Researcher: The target is Regulatory protein: MAVQLNTRVREASEYVFPVPPVAGAVPDTRRRAGAILAAWRVSPDVIEDALLVVSELLTNAIVHALPPAVLRLSWLRDAGLGTLHIEVTDAGPARTAGEPPAGIDPDEHGRGEGIVHALATRYGIHVRPGAVTRWADLVAV

The starting minibinder is: GKSFEEEMYEFYMEHMEDPMDEFFAKFLDFLEESKEKGLITEEEYEELKKAHKGFAEYMKRELQQ

Folding the sequences together gives this model.
């Protein structure tokens, strides 16, 4: 009787790596993330959404933050339900007194949140001294 | 000459597969070298160094749990 309550299989995978917080590195970072997720056997449709989310979170770090930046990917499977957790952590705003360089597109700032809102089941931001983390969960069956 | 951003991209590409603790230590050296090359000012270097130390400590705790 009690045996049935203790046989729940959970599988967890995680990969964390530094990412260049520069626009030229976004395609390379997407390819690396895609290969990791494929190796974890995340479905192609979820991977496509995840790479859009990765691109937007990384672009936000590029526009707003001091280096360095780190991408964390976590894949948790529990009872047939998969949750892909995506985080980009950076060192926070470039300067309290500084303004963004001329030519920064305000739409890029708002677009990133719009795409994450559209694709993620849950998302958020953690702000701490010296670290800002933006994260998103994509839930898959 | 290469810009700070170009040098940083090359640094990441060279070191991104290193153990994370090693990467953060080398990044601090990269910041000092960038200042000595004139790619960043002393004021920018101090700001980046302070941000880096806090960030590296935070990531160390988060990843070591």
């Amino acid at each position: 009787m009690a045996v049935q309550l203790n046989t729940r299989v959970r599988e967890a995978s995680e990969y964390v790596f530094p990412v260049p917080p520069v626009a030229g590195a976004v395609p390379d970072t997407r390819r690396r993330a895609g290969a990791i997720l494929a190796a974890w056997r995340v479905s192609p449709d979820v991977i496509e959404d995840a790479l859009l989310v990765v691109s937007e979170l990384l672009t936000n770090a590029i526009v707003h933050a001091l280096p360095p930046a780190v991408l964390r990917l976590s894949w948790l499977r529990d009872a047939g339900l998969g949750t892909l957790h995506i985080e980009v952590t950076d060192a926070g705003p470039a300067r309290t007194a500084g303004e963004p360089p001329a030519g920064i597109d305000p739409d890029e700032h708002g677009r990133g949140e719009g795409i994450v809102h559209a694709l993620a089941t849950r998302y958020g931001i953690h702000v701490r001294p010296g670290a800002v983390t933006r994260w998103a969960d994509l839930v898959a069956v | 000459g290469k810009s700070f951003e170009e040098e940083m991209y090359e640094f990441y590409m060279e070191h991104m597969e290193d153990p994370m603790d090693e990467f953060f230590a080398k990044f601090l050296d990269f910041l000092e070298e960038s200042k000595e090359k004139g790619l960043i000012t002393e004021e920018e270097y101090e700001e980046l160094k302070k941000a880096h130390k806090g960030f590296a400590e935070y990531m160390k705790r988060e990843l070591q749990q």

Modeller: Every structure and effect discussed here is a computed prediction, plausible but untested by experiment.

Researcher: Would Phe23Asn in the binder help or hurt the interaction?

Modeller: Hurt, by prediction, so the starting design remains our template, the best so far. Both side chains reach from helix 2 to target Pro18, but a small polar amide probably suits that nonpolar ring less well.

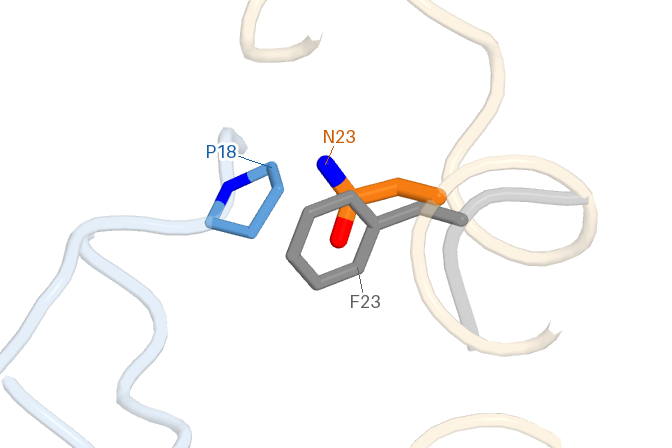
Phe23Asn beside target Pro18, with the old side chain gray, the new one orange and the target blue. In every panel, a dashed line is a polar contact in that particular model; the discussion ignores those that don't recur across predictions.

Researcher: Is Tyr12Phe with Phe23Leu and Leu48Tyr an upgrade?

Modeller: More of a predicted sidegrade. In helix 1, binder Phe12 loses target Val19 but still lies against Pro18, Pro20, Pro21 and Pro68. Binder Leu23 keeps target Pro18, while binder Tyr48 holds target Leu66 and releases Pro67.

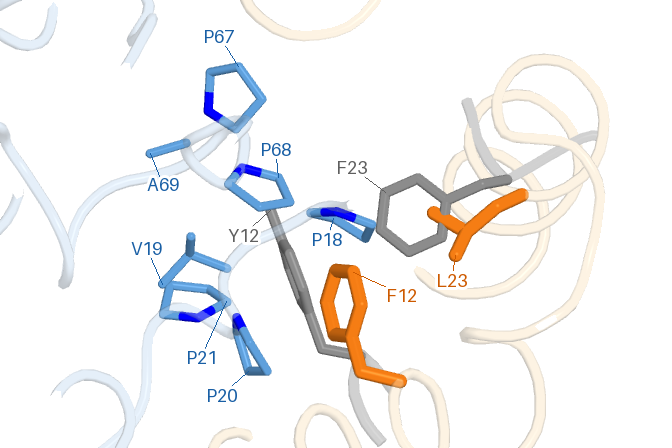
Tyr12Phe and Phe23Leu near target Pro18 to Pro21 and Pro68.

Researcher: Does Tyr12Glu improve recognition of the target?

Modeller: No, predicted recognition worsens sharply, and the binder cannot be placed reliably. Its tyrosine covers target Pro18 through Pro21 and Pro68, a nonpolar patch where burying a charge is likely costly.

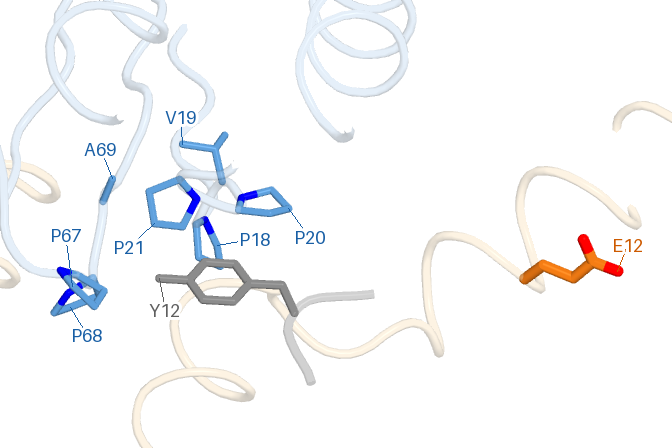
Tyr12Glu laid onto the template's pose, near target Pro18 to Pro21 and Pro68.

Researcher: Briefly: Tyr12Phe, Phe23Leu and Tyr58Phe, and binding?

Modeller: No real effect is predicted. Binder Phe12 gives up target Pro21, and binder Leu23 stays on target Pro18. In helix 3, Phe58 retains target Arg128 and Ala131 but loses Thr89. Neither tyrosine hydroxyl seems essential in this combination.

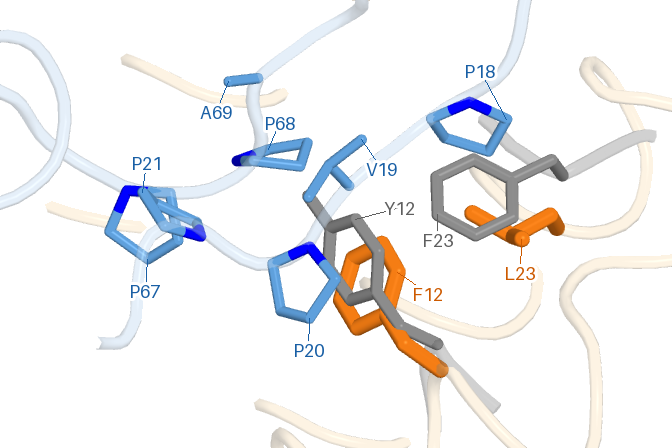
Tyr12Phe and Phe23Leu with target Pro18 to Pro21 and Pro67 to Ala69.

Researcher: Label Met20Pro as gain, loss or neutral for binding.

Modeller: A large predicted loss, with no dependable bound arrangement. The binder's methionine spans target Val16, Phe17, Pro18 and Val70. Proline lacks that reach and may also distort helix 2.

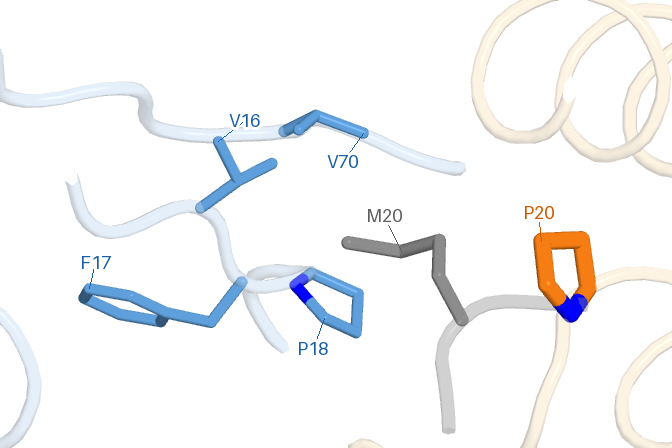
Met20Pro beside target Val16, Phe17, Pro18 and Val70.

Researcher: Would Tyr9Phe, Met20Val and Phe23Val together help or hurt?

Modeller: They are expected to hurt. Binder position 9 shifts from target Pro20 and Val22 toward Gly24, keeping Ala25, and binder Met13 picks up target Asp28. Binder Val23 still meets target Pro18, which binder Val20 only grazes. Lost nonpolar coverage may be responsible, but no single substitution can be blamed.

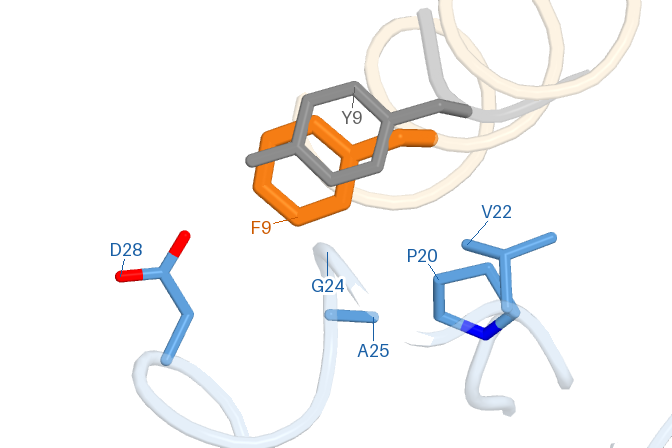
Tyr9Phe among target Pro20, Val22, Gly24, Ala25 and Asp28.

Researcher: Is Phe55Thr an upgrade?

Modeller: No, a sidegrade in the model. This helix 3 ring rests across target Pro68 to Val70 and Thr89 to Ala91. Threonine instead hydrogen-bonds to the backbone of target Pro68, and binder Tyr58 gains a hydrogen bond to target Glu87. These polar contacts may offset the lost packing.

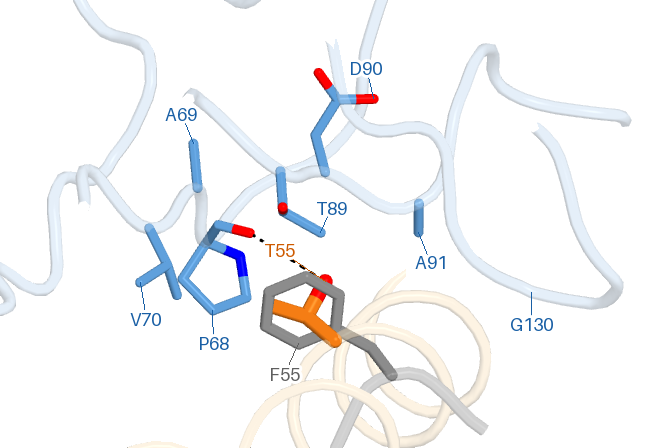
Phe55Thr near target Pro68 to Val70 and Thr89 to Ala91.

Researcher: Does Met8Leu confer better recognition?

Modeller: No, computed recognition is unaffected. Either side chain reaches from helix 1 to target Pro21 and Pro67, so a similarly sized hydrophobic group appears sufficient.

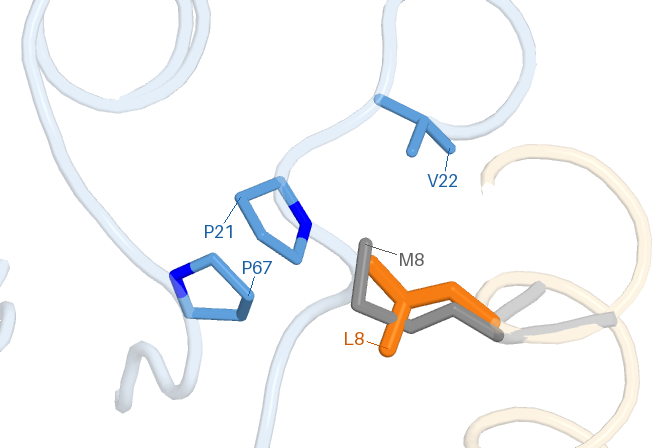
Met8Leu beside target Pro21, Val22 and Pro67.

Researcher: In brief, what do Met8Trp, Met20Phe and Phe55Leu do to binding?

Modeller: They are predicted to impair it severely, leaving no trustworthy complex to inspect. All replace side chains seated on the target. The bulkier rings might crowd the interface, but this candidate cannot separate the causes.

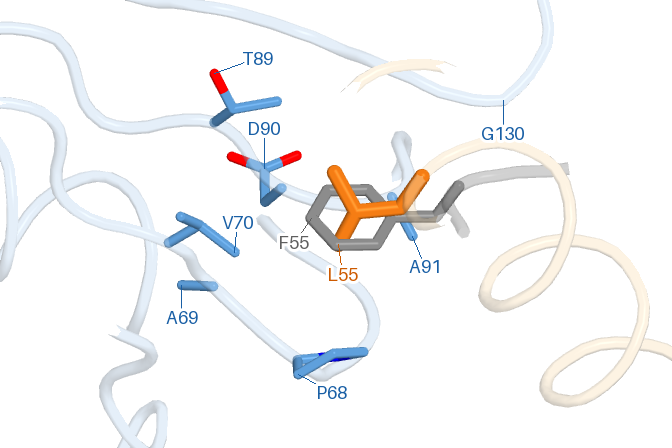
Phe55Leu near target Pro68 to Val70 and Thr89 to Ala91.

Researcher: Is Met59Phe a gain, a loss or neutral?

Modeller: Neutral for modelled binding. From helix 3, the ring keeps methionine's contact with target Val70 and adds Thr89, without evident benefit. The template is still the starting design.

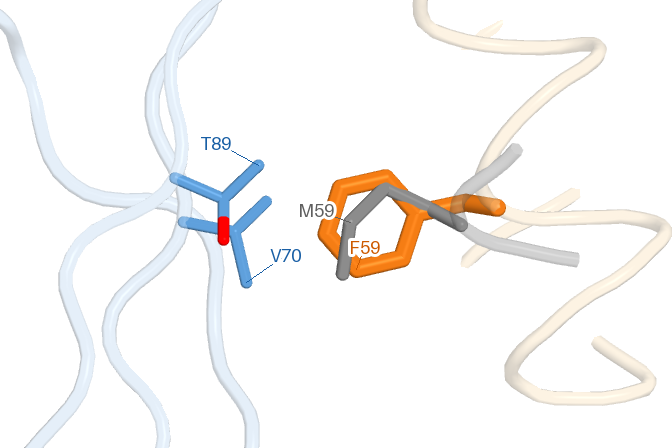
Met59Phe beside target Val70 and Thr89.

Researcher: Would Glu17Asp help or hurt?

Modeller: Help, the prediction says, and this candidate becomes the template. The glutamate, in the loop between binder helices 1 and 2, forms a salt bridge with target Arg32. The shorter aspartate merely brushes target Tyr15 here, so the contacts don't explain the gain.

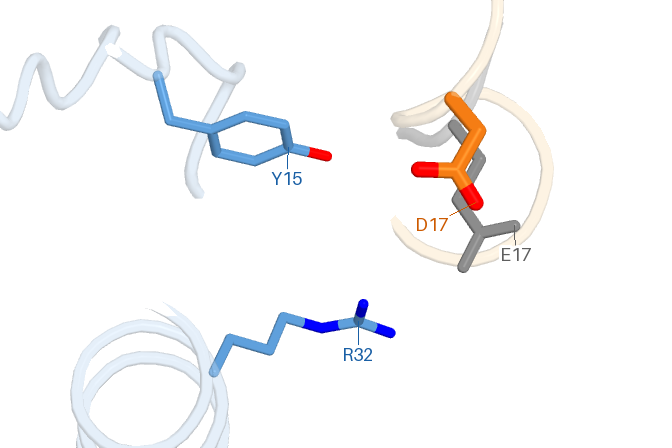
Glu17Asp with target Tyr15 and Arg32.

Researcher: Is Leu48Tyr alone an upgrade?

Modeller: No, it is expected to be a sidegrade, and leucine stays. That helix 3 leucine touches target Leu66 and Pro67, whereas the larger tyrosine reaches only Leu66.

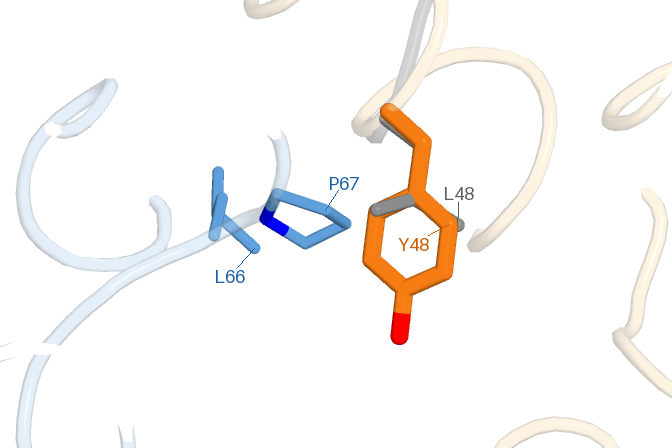
Leu48Tyr beside target Leu66 and Pro67.

Researcher: Do Leu28Ala, His52Asn and Glu62Lys improve recognition?

Modeller: Yes, predicted recognition improves, and all three enter the template. Binder Glu62 hardly reaches target Arg128, whereas lysine forms a salt bridge with target Glu87, despite the like charge of target Arg72 nearby. Binder Asn52 settles against target Pro68, which histidine only skims. Binder position 28 has no lasting target contact either way. The charge pair is a plausible contributor, but its effect isn't isolated.

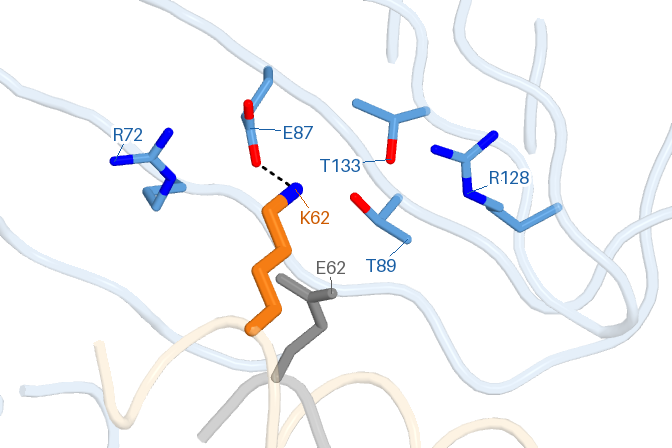
Glu62Lys among target Arg72, Glu87 and Arg128.

Researcher: Briefly: Ser3Thr and binding?

Modeller: No predicted effect, so serine stays. Neither residue, near the binder's amino terminus, engages the target consistently.

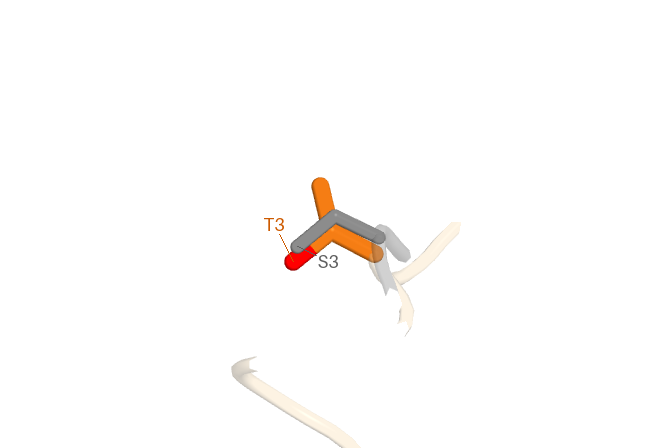
Ser3Thr, with no target residue close enough to draw.

Researcher: Label Phe27Ala as gain, loss or neutral.

Modeller: A predicted gain, carried into the template. The helix 2 ring leans on target Pro67 and Pro68, while alanine makes no persistent contact. That doesn't account for the improvement, though removing bulk might let neighbouring side chains settle better.

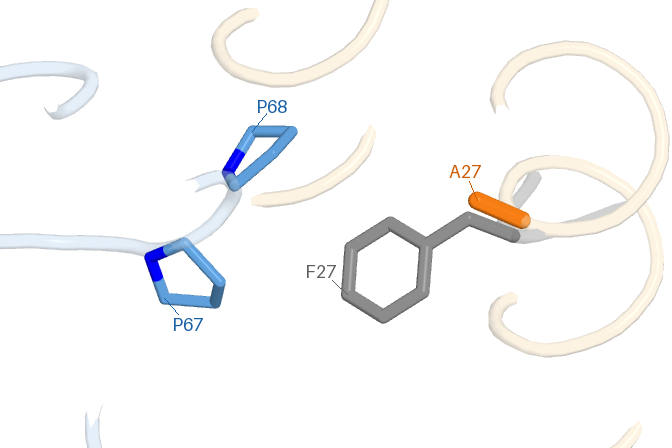
Phe27Ala beside target Pro67 and Pro68.

Researcher: Would Tyr12Glu help or hurt on this template?

Modeller: Hurt badly, by prediction, with no credible placement on the target. The binder's tyrosine still covers target Pro18 through Pro21, and the gains elsewhere apparently cannot make up for trading it for a charge.

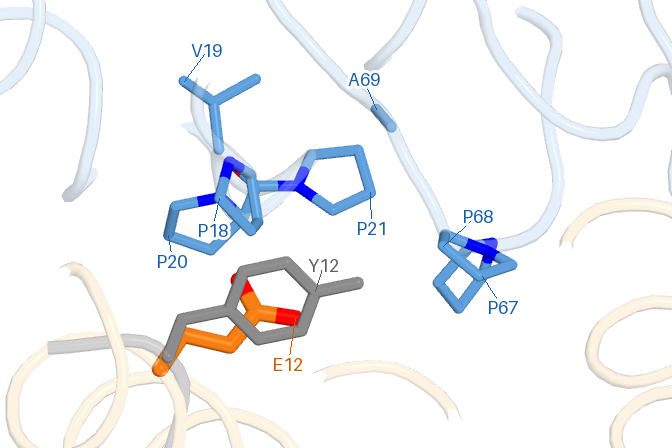
Tyr12Glu laid onto the template's pose, beside target Pro18 to Pro21.

Researcher: Is Tyr12Glu with Asp17Asn and Phe23Met an upgrade?

Modeller: No, a steep predicted downgrade, again without a reliable complex. In this template, binder Asp17 does form a salt bridge with target Arg32, which neutral asparagine cannot, and binder Phe23 sits on target Pro18. Tyr12Glu is very damaging alone, and the other substitutions fail to rescue it.

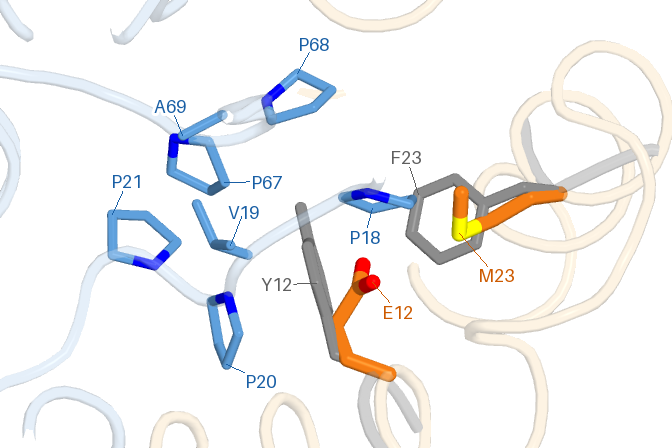
Tyr12Glu and Phe23Met laid onto the template's pose, near target Pro18 to Pro21 and Pro68.

Researcher: Which design is best overall?

Modeller: The one carrying Glu17Asp, Phe27Ala, Leu28Ala, His52Asn and Glu62Lys. It is predicted to be far better than the start, with a confidently modelled interface.

Its sequence is: GKSFEEEMYEFYMEHMDDPMDEFFAKAADFLEESKEKGLITEEEYEELKKANKGFAEYMKRKLQQ

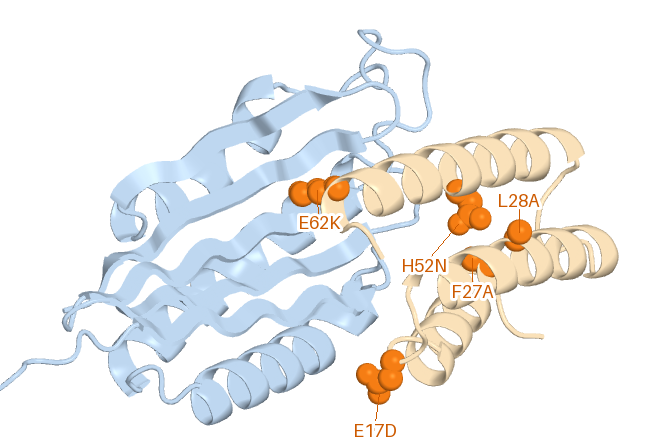
The final complex, with the target pale blue, the binder pale orange and side chains that differ from the start as orange spheres.

Researcher: What does this target want from a binder?

Modeller: The predictions favor nonpolar cover for its proline-rich stretches, Pro18 to Val22 and Leu66 to Val70. On the binder, that means an aromatic ring at 12, methionine at 20, methionine or leucine at 8, and a sizeable hydrophobe at 23, supported by Tyr9, Phe24 and Leu48. Binder Phe55, Tyr58 and Met59 cover the target's strands, although hydrogen-bonding threonine also serves at 55, and phenylalanine at 59.

Around that core, they favor binder Asp17 near target Arg32, a small residue at binder position 27, and binder Lys62 facing target Glu87, in company with binder Ala28 and Asn52. They disfavor glutamate at binder position 12, proline at 20 and asparagine at 23, as well as the combinations that put valines at 20 and 23 or large rings at 8 and 20.